User: The target is a putative inactive receptor kinase from Triticinae, possibly just one domain of it, and the binder is a nanobody. Binder residues are counted straight along the chain, not by an antibody scheme.
Target sequence: MADDTKSLILFLLLSSSSLCFGSESDILCLRSLQQSVIDPNSVLKSSWIFEYPREGYICPFIGVECWHPNENRVLSVHLHNLGLQGTFPQGLQHCSSMTHLDLSNNNFSGPIPDISWLNPYLTYLDLSYNNFSGEIPESIVNLEYLNVLNLQHN
Starting nanobody: QVQLQESGGGLVQPGGSLRLSCAASGDISGFDIVGWYRQAPGHQRELVAVKINDKPTDYTESVKGRFTISRDNARKMVYLQMNSLKPEDTAVYYCNAILFVERGGYPRAEHYWGQGTQVTVSS

This is the structural model for those sequences.
């Protein structure tokens, strides 16, 4: 597994402080997401350009909203109806300040992972209209902030 | 139109305390997220504290244990209690609020900002 070192470094960053390390972790979140999904329409490939990084450069990315436009800190990821494929994008675990996630109406497949490890501040999750399978993870009850959960049509 | 107005800034000695207040006005029942940012001269605006709904708050590391964010939803007030102030805390402090509004079938963030209040900690 070529990413074992990256996973350990990211885990340490997340355990130290959510607000202090959000910008570096959030860039890794989006980069890892882009690398892990199958993007047949090149939507993420054409929009999510990581060259010449600066404060707030991820905020104009398609589907991304930031807490403040001058910070690389992700508030929401809205990737509705983009033709995306693959399994649940594990890179989202690095978006430590994300409150809203919408991956609805795509072609994602496989099981839904332990979401409580993903982001404890999540308030909105829409995974509807995909090909996800398996049991709803019991850890979903640990998302204390969750107000909206859409899993229909999988 | 929703408006945020800060108050409570001023000049204070190191080790002192200030309480910032943020009053929200307009036709809105509440916010999903409230927070405080600050901007020192020559620096970018940085997040200081955030509160998501009525759930636990989070703080930037340099203010943990010294600052406390709170809110009164009935009065549409947000507060920042600042204790053990240091010269490094000198900045303009901005109240921030986020409301997610359904548009196009999904919630979109609407951001509201105050005009800022100066906090100066003399050394």
């Amino acid at each position: 597994m070529a990413d074992d070192t990256k996973s350990l470094i990211l885990f340490l960053l997340l355990s130290s402080s959510s607000l202090c390390f959000g910008s570096e972790s959030d860039i890794l979140c989006l980069r890892s997401l882009q690398q892990s999904v199958i993007d047949p329409n090149s939507v993420l490939k054409s929009s999510w350009i990581f060259e010449y990084p600066r404060e707030g450069y991820i905020c104009p990315f398609i589907g991304v909203e930031c807490w403040h436009p001058n910070e690389n800190r992700v508030l929401s990821v809205h990737l509705h109806n983009l033709g995306l494929q693959g399994t649940f994008p594990q890179g989202l675990q690095h978006c430590s300040s994300m409150t809203h996630l919408d991956l609805s109406n795509n072609n994602f497949s496989g099981p839904i992972p332990d979401i409580s490890w993903l982001n404890p501040y999540l308030t909105y999750l829409d995974l509807s209209y995909n090909n996800f399978s398996g049991e709803i993870p019991e850890s979903i009850v640990n998302l204390e902030y969750l107000n909206v959960l859409n899993l229909q049509h999988n | 139109q929703v408006q945020l107005q800060e108050s409570g800034g001023g000049l204070v000695q190191p080790g002192g305390s200030l309480r910032l207040s943020c009053a929200a006005s307009g036709d809105i029942s509440g916010f999903d997220i409230v927070g405080w940012y600050r901007q020192a001269p020559g620096h970018q605006r940085e997040l200081v504290a955030v509160k998501i709904n009525d759930k636990p708050t989070d703080y930037t590391e340099s203010v943990k244990g010294r600052f406390t964010i709170s809110r009164d939803n009935a009065r549409k007030m947000v507060y920042l209690q600042m204790n053990s102030l240091k010269p490094e805390d000198t900045a303009v402090y901005y109240c921030n609020a986020i409301l997610f509004v359904e548009r196009g079938g999904y919630p979109r963030a609407e951001h509201y900002w105050g005009q800022g209040t100066q906090v100066t900690v003399s050394s």
All structures and rankings here are computed, with binding predicted in silico from how a model scores the interface, and nothing has been measured. The first candidate makes three changes to the starting nanobody: G30R in CDR1, K55R in CDR2 and Y106T in CDR3. How does it fare?

Reply: Predicted binding is improved, so this candidate becomes the incumbent. Lys55 of the binder lies against target Tyr145. Arg55 keeps that contact and its side chain adds a hydrogen bond to the backbone of target Glu144. Tyr106 packs on target His78; Thr106 still does, and also hydrogen-bonds to target Asp102. Residue 30 has no steady target contact with either side chain. The added polar contacts may help, but the three changes came together, so none can be credited alone.

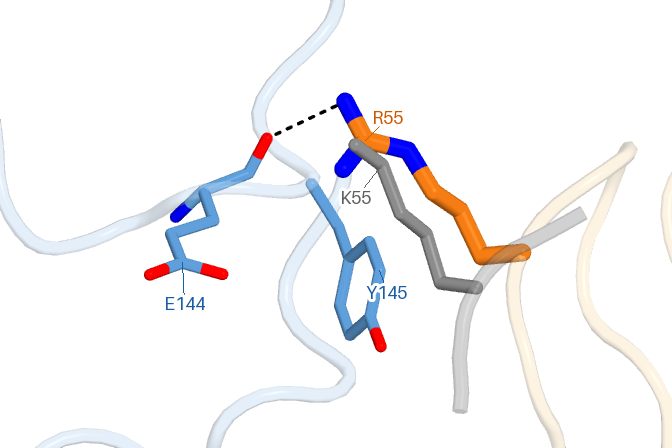
Close-up of K55R, with the old side chain in gray, the new one in orange and target residues Glu144 and Tyr145 in blue. The close-ups each come from a single predicted structure, whose polar contacts are dashed; the description keeps to bonds found in a majority of the models.

User: The next candidate keeps those three and adds I52F in CDR2 with F100N and H111Y in CDR3. What does that do?

Reply: It ranks far worse, and the incumbent stays. Before the changes, Ile52 packs on target Tyr121, Phe100 sits against Leu75 and His100 of the target, and His111 packs on target Trp67 while its side chain hydrogen-bonds to the backbone of Cys66. Afterwards the model finds no binding pose it trusts, so there are no new contacts to read. Swapping greasy, aromatic Phe100 for small, polar Asn is a plausible cause, but the candidate can't separate it from the other two changes.

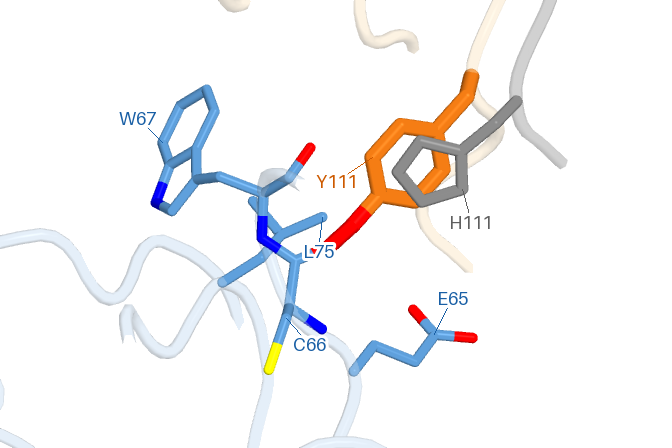
Close-up of H111Y, with target residues Glu65, Cys66, Trp67 and Leu75.

User: What about R55Y in CDR2 together with P107R in CDR3, again on the incumbent?

Reply: The predicted effect is negative, and the incumbent is kept. Tyr55 actually touches more of the target than Arg55 did: it packs on Pro120, Tyr121 and Tyr145, and its side chain hydrogen-bonds to the backbone of Tyr121 and Leu122. What it gives up is the bond to Glu144. At 107, Pro packs on target His100 and Tyr124, while Arg holds only Tyr124. The richer contacts at 55 don't explain the drop; placing a charged side chain at 107 may be part of it.

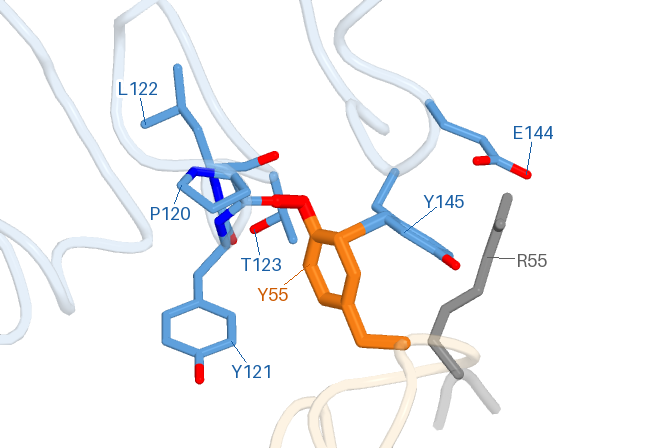
Close-up of R55Y, with target residues Pro120, Tyr121, Leu122, Thr123, Glu144 and Tyr145.

User: Now I33M in CDR1 and R108A in CDR3. Does the incumbent hold?

Reply: It does, because this candidate ranks far worse. Ile33 packs on target Trp67. Arg108 forms a salt bridge with target Glu65 and both hydrogen-bonds to and packs on target His78. With Met33 and Ala108 in place, the model no longer offers a pose it is sure of. Alanine has no charge to pair with Glu65, which probably hurts, though the share owed to Met33 is unknown.

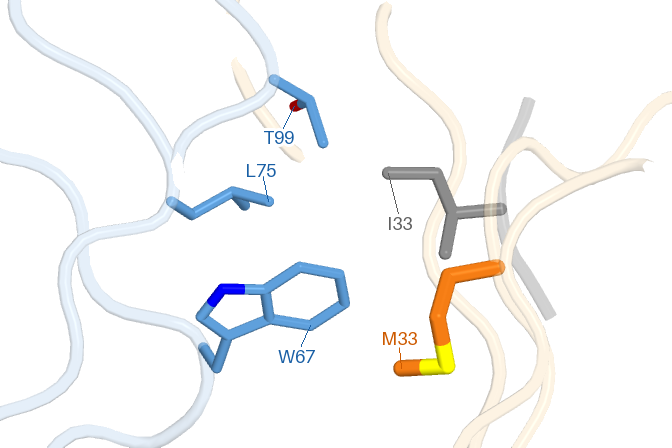
Close-up of I33M, with target residues Trp67, Leu75 and Thr99.

User: Another pair on the same incumbent: D58G in CDR2 and F100H in CDR3. Where does it land?

Reply: Far below the incumbent, which therefore stays. Asp58 hydrogen-bonds to target Tyr121 and rests against it; glycine has no side chain to do either. Phe100 packs on target Leu75 and His100, and His is a smaller, more polar ring. Again no dependable pose comes out, so the new contacts can't be described. Losing the Asp58 side chain is a reasonable suspect, but the two changes are not separated here.

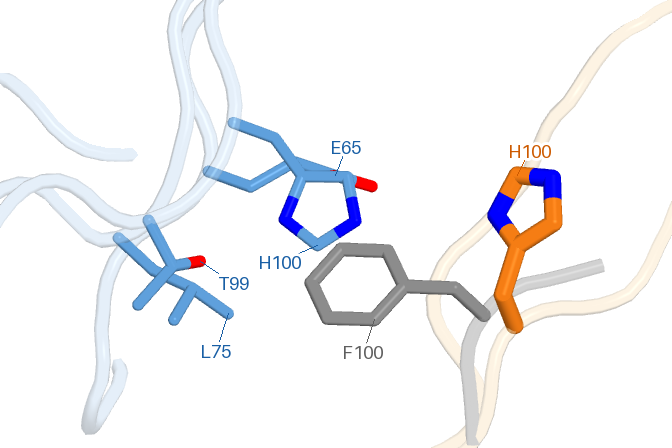
Close-up of F100H, with the variant laid onto the earlier design's pose and target residues Glu65, Leu75, Thr99 and His100.

User: Three changes next: I33P in CDR1, with R55I and D58I in CDR2. How does this more hydrophobic set rank?

Reply: It ranks worse, so nothing is carried forward. Pro33 still packs on target Trp67. Ile55 lies against Tyr121 and Tyr145 of the target but can't replace the Arg55 bond to the Glu144 backbone. Ile58 stays on Tyr121 without Asp58's hydrogen bond. Elsewhere, Ile52 gains Trp67 and Thr106 gains His80, while Ile98 lets go of Trp67. Greasy contact is largely preserved, so the loss of two polar side chains may be what costs this candidate.

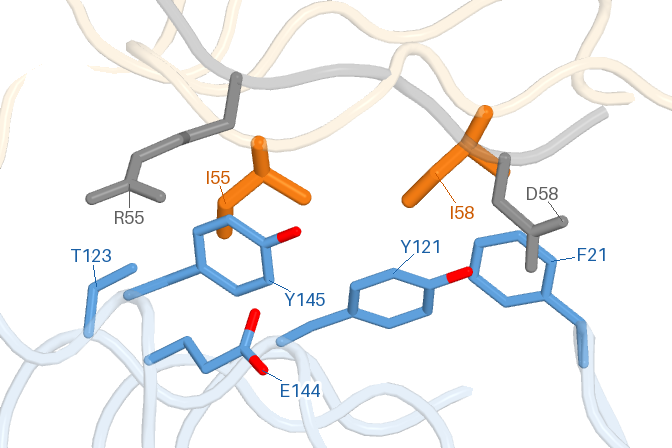
Close-up of R55I and D58I, with target residues Phe21, Tyr121, Thr123, Glu144 and Tyr145.

User: P56L in CDR2 and E102P in CDR3 come next. What is the outcome?

Reply: Predicted binding is improved by a large margin, and this candidate is the new incumbent. Pro56 makes only marginal contact with target Tyr145. Leu56 packs on Pro120, Tyr121 and Tyr145 of the target, a greasy side chain meeting a largely greasy, aromatic patch, which likely helps. Glu102 has a faint contact with target Tyr124, and Pro102 has no steady one. The target contacts therefore point to Leu56, but E102P came with it and may contribute in a way they don't show.

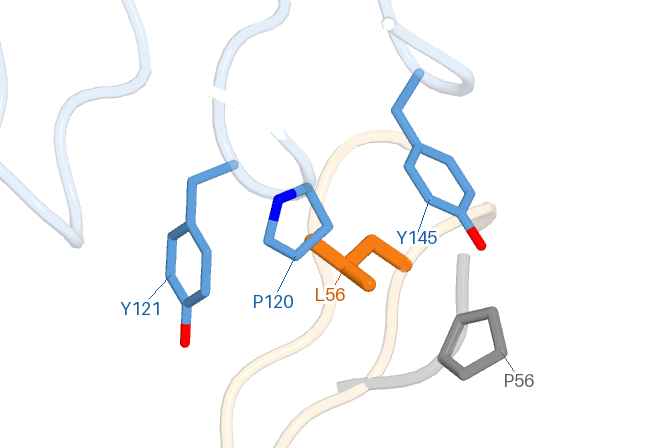
Close-up of P56L, with target residues Pro120, Tyr121 and Tyr145.

User: With Leu56 and Pro102 now in the incumbent, the next candidate changes CDR3 twice: F100N and P107Y. Better or worse?

Reply: Far worse, and the incumbent stands. Asn100 hydrogen-bonds to target His100 and still packs on it, but loses Leu75. Tyr107 keeps target Tyr124, drops His100, and gains a hydrogen bond from its own backbone to target His78. So two new hydrogen bonds accompany a big predicted loss. A polar Asn is a poor match for the greasy side chain of Leu75, which may explain part of it; how much Tyr107 adds is unclear.

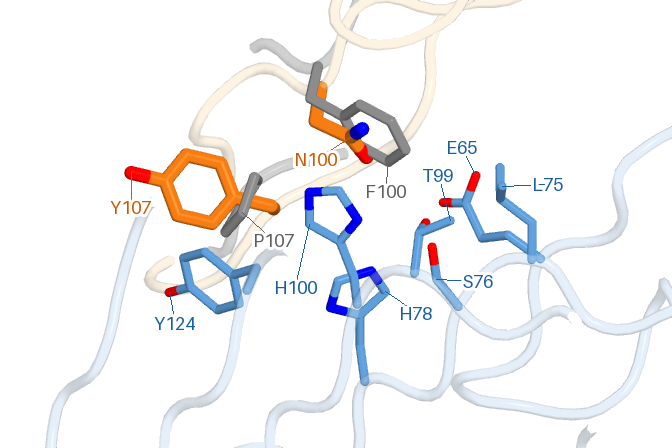
Close-up of F100N and P107Y, with target residues Glu65, Leu75, Ser76, His78, Thr99, His100 and Tyr124.

User: And R55V in CDR2 with I98L and P107H in CDR3?

Reply: This one also ranks far worse, leaving the incumbent in place. Arg55 now bonds to target Asn147 as well as to the Glu144 backbone, and packs on Tyr145; Val55 retains only the packing. Leu98 stays on target Leu75 but loses Trp67. His107 both hydrogen-bonds to and packs on Tyr124, yet no longer reaches His100. Leu56, itself unchanged, loses Pro120. Val cannot form Arg's side-chain hydrogen bonds, a likely cost, but three changes share the blame.

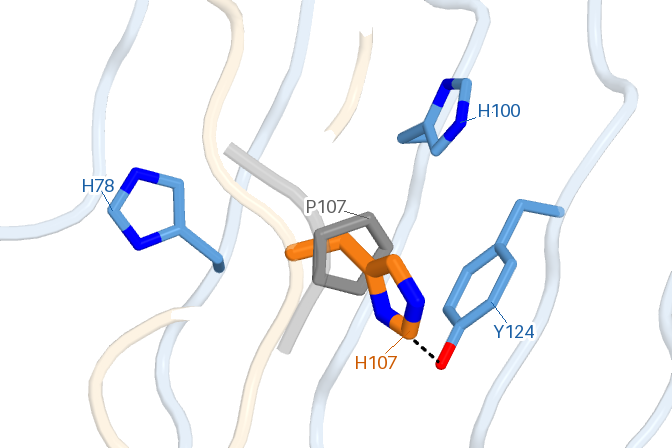
Close-up of P107H, with target residues His78, His100 and Tyr124.

User: A single change now, L56G in CDR2. What does it do to the incumbent's ranking?

Reply: The candidate ranks worse, and Leu56 is retained. Leucine's packing on Pro120, Tyr121 and Tyr145 of the target shrinks to a slight touch on Tyr145, and Gln44 of the binder also loses its contact with target Glu55. Because nothing else was changed, this isolates the position: the predictions prefer leucine to glycine at 56, probably because glycine has no side chain to cover that greasy patch.

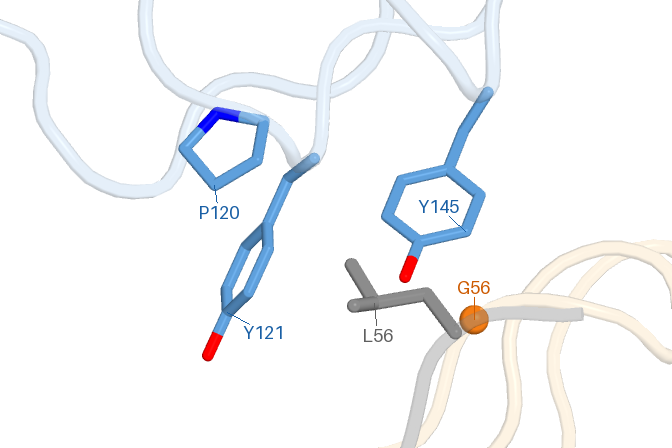
Close-up of L56G, with target residues Pro120, Tyr121 and Tyr145.

User: R108K in CDR3 keeps the positive charge. Is that enough?

Reply: Not according to the model: predicted binding is reduced, and Arg108 stays. In the incumbent Arg108 packs on target His78. Lys108 loses that and only grazes target Glu65, although Thr106 picks up some packing on His78. Charge alone seems not to be sufficient; arginine's larger, flatter end group may suit the contact with His78 better.

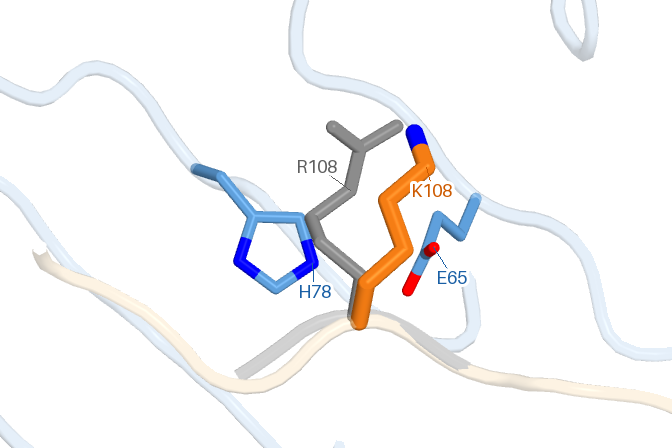
Close-up of R108K, with target residues Glu65 and His78.

User: What if residue 106 in CDR3 goes back to its starting side chain, T106Y, and nothing else moves?

Reply: The candidate ranks worse, so Thr106 remains. Tyr106 regains packing on target His78 but loses the hydrogen bond Thr106 makes to target Asp102. In this background, then, the smaller side chain is preferred on its own account. Either the lost bond or tyrosine's bulk could be responsible, and this change alone can't tell them apart.

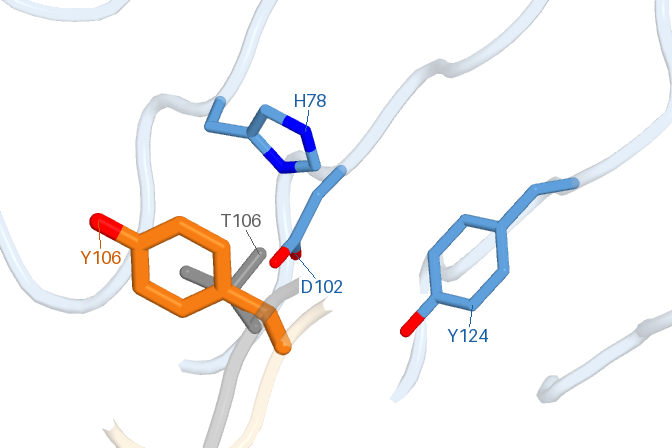
Close-up of T106Y, with target residues His78, Asp102 and Tyr124.

User: Then try T106I, which is compact but can't hydrogen-bond through its side chain.

Reply: Predicted binding is essentially unchanged, and the incumbent is kept. Ile106 gives up the bond to target Asp102 and packs on His78 and His80 instead, while Leu47 of the binder gains a contact with target Arg73. Greasy packing appears to make up for the lost hydrogen bond, so that bond doesn't look essential. Tyrosine's bulk becomes the likelier problem in the previous candidate.

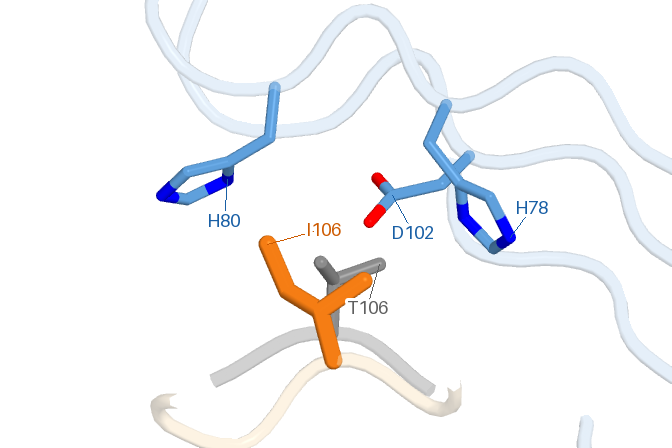
Close-up of T106I, with target residues His78, His80 and Asp102.

User: F100L in CDR3 is next, alone. Leucine is still hydrophobic, so does it serve?

Reply: It doesn't; the candidate ranks far worse and Phe100 stays. Phe100 packs on Leu75 and His100 of the target. With Leu100 the model again fails to commit to a pose, so no replacement contacts can be given. Since this is the only change, the predicted loss belongs to it. Hydrophobicity by itself seems not to be enough here, and the aromatic ring probably matters.

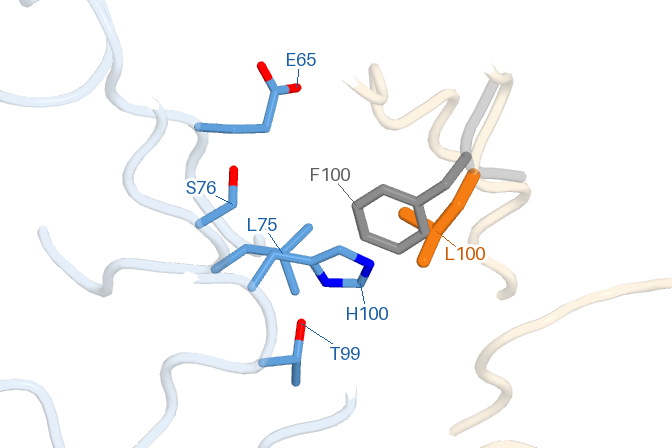
Close-up of F100L, with target residues Glu65, Leu75, Ser76, Thr99 and His100.

User: Now F100H and P107L together, both in CDR3. Does a different ring do at 100?

Reply: The pair ranks about level with the incumbent, which is not replaced. His100 of the binder hydrogen-bonds to and packs on His100 of the target, but loses Leu75. Leu107 keeps Tyr124 and drops the target's His100. Around them, Tyr37 gains a side-chain hydrogen bond to the Trp67 backbone and Thr106 gains His78, while Ile98 loses Trp67. Histidine is at least aromatic, which may be why it is tolerated here, but a cost at one position could be hidden by a gain at the other.

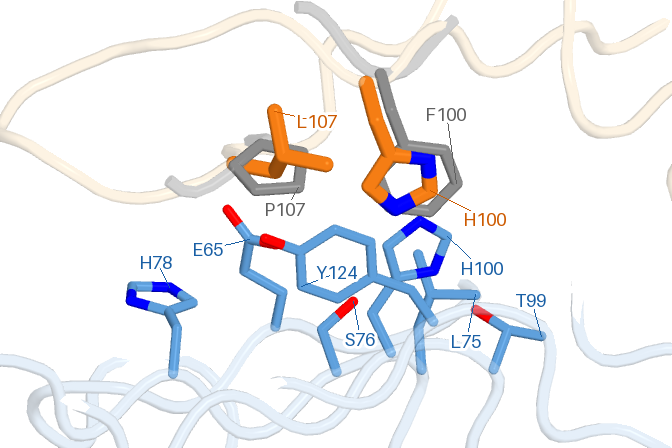
Close-up of F100H and P107L, with target residues Glu65, Leu75, Ser76, His78, Thr99, His100 and Tyr124.

User: Then take P107L by itself, with Phe100 left in place.

Reply: The predicted effect is positive, and this candidate becomes the incumbent. Leu107 still packs on target Tyr124 but loses His100, so its own contacts don't explain the gain. Thr106 next door now packs on His78 and His80 of the target, which may be where the benefit arises. Set beside the previous candidate, this also suggests that His100 costs something relative to Phe100 once Leu107 is present.

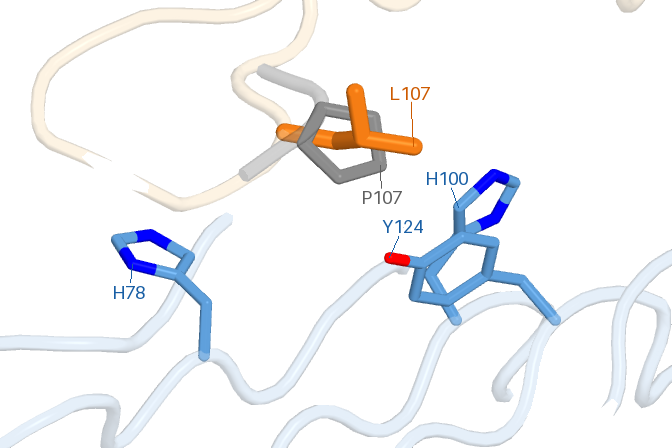
Close-up of P107L, with target residues His78, His100 and Tyr124.

User: On that new incumbent, L56P and L107P put proline back at both positions. What happens?

Reply: The candidate ranks far worse, and both leucines stay. Pro56 loses target Pro120 and only brushes Tyr121 and Tyr145. Pro107 recovers His100, keeps Tyr124 and adds a hydrogen bond from its backbone to target His78, yet Thr106 loses His80. The extra contacts at 107 don't rescue the design. The shrunken greasy contact at 56 is a likely part of the loss, though the two reversals aren't separated.

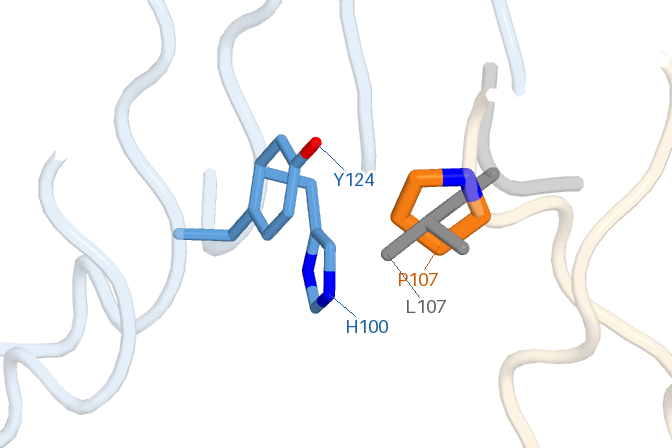
Close-up of L107P, with target residues His100 and Tyr124.

User: And H111R in CDR3, as a single change?

Reply: It ranks far worse, so His111 is kept. His111 packs on target Trp67. Arg111 gives that up for a side-chain hydrogen bond to the Cys66 backbone. Asn53 gains target Thr123, but Arg108 loses its packing on Glu65. The new bond evidently doesn't compensate in the model, perhaps because the long, charged side chain is a poor substitute for an aromatic ring beside Trp67.

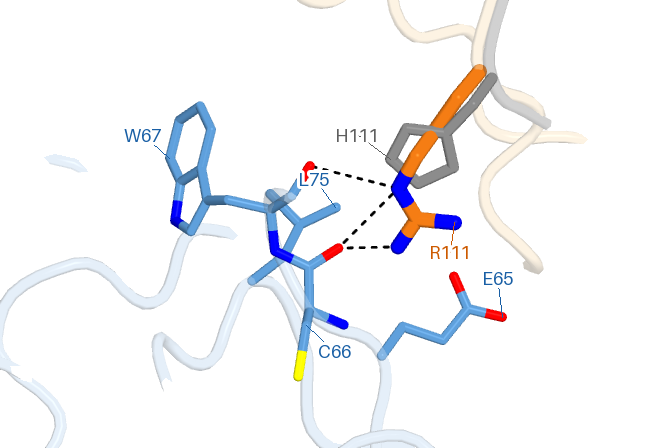
Close-up of H111R, with target residues Glu65, Cys66, Trp67 and Leu75.

User: Which design is best overall, then?

Reply: The incumbent with Leu107 is, and it ranks far better than the starting nanobody. It carries G30R, K55R, P56L, E102P, Y106T and P107L.
Best design: QVQLQESGGGLVQPGGSLRLSCAASGDISRFDIVGWYRQAPGHQRELVAVKINDRLTDYTESVKGRFTISRDNARKMVYLQMNSLKPEDTAVYYCNAILFVPRGGTLRAEHYWGQGTQVTVSS

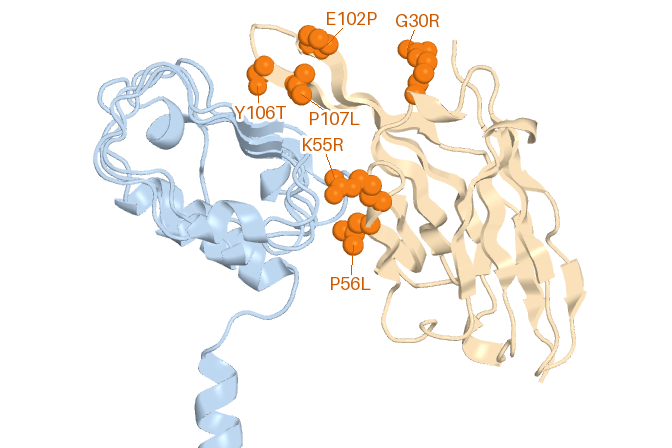
The whole final complex, with the target in pale blue, the binder in pale orange and the side chains that differ from the start as orange spheres.

User: What does this target want from a binder?

Reply: The predictions favor an aromatic and greasy core with a few well-placed polar side chains. In CDR3, Phe100 against target Leu75 and His100 is the clearest requirement: Leu fails alone, Asn fails in both combinations, and His is at best tolerated. His111 beside Trp67 should also stay, since Arg fails alone and Tyr fails in company.

In CDR2, leucine at 56 suits the patch of Pro120, Tyr121 and Tyr145, and glycine is worse there on its own. Arg55 and Asp58 add hydrogen bonds around that patch. Every candidate that replaces either one ranks lower, but always with other changes, so that advice is less certain. The same caution covers Ile33, Ile52 and Ile98, which pack around Trp67, Tyr121 and Leu75.

Arg108 faces Glu65 and His78, and a positive charge alone doesn't replace it, as lysine shows. Position 106 favors a compact side chain, Thr or Ile, over Tyr. Position 107 favors Leu over Pro when changed alone; Arg, Tyr and His appear only in losing combinations. The separate value of Arg30 and Pro102 remains unknown, as neither has a steady target contact.

What to avoid is trading greasy or aromatic packing for a new hydrogen bond at 100 or 111, or judging a change by how many contacts it gains. Tyr55 gained several, and its candidate still ranked worse.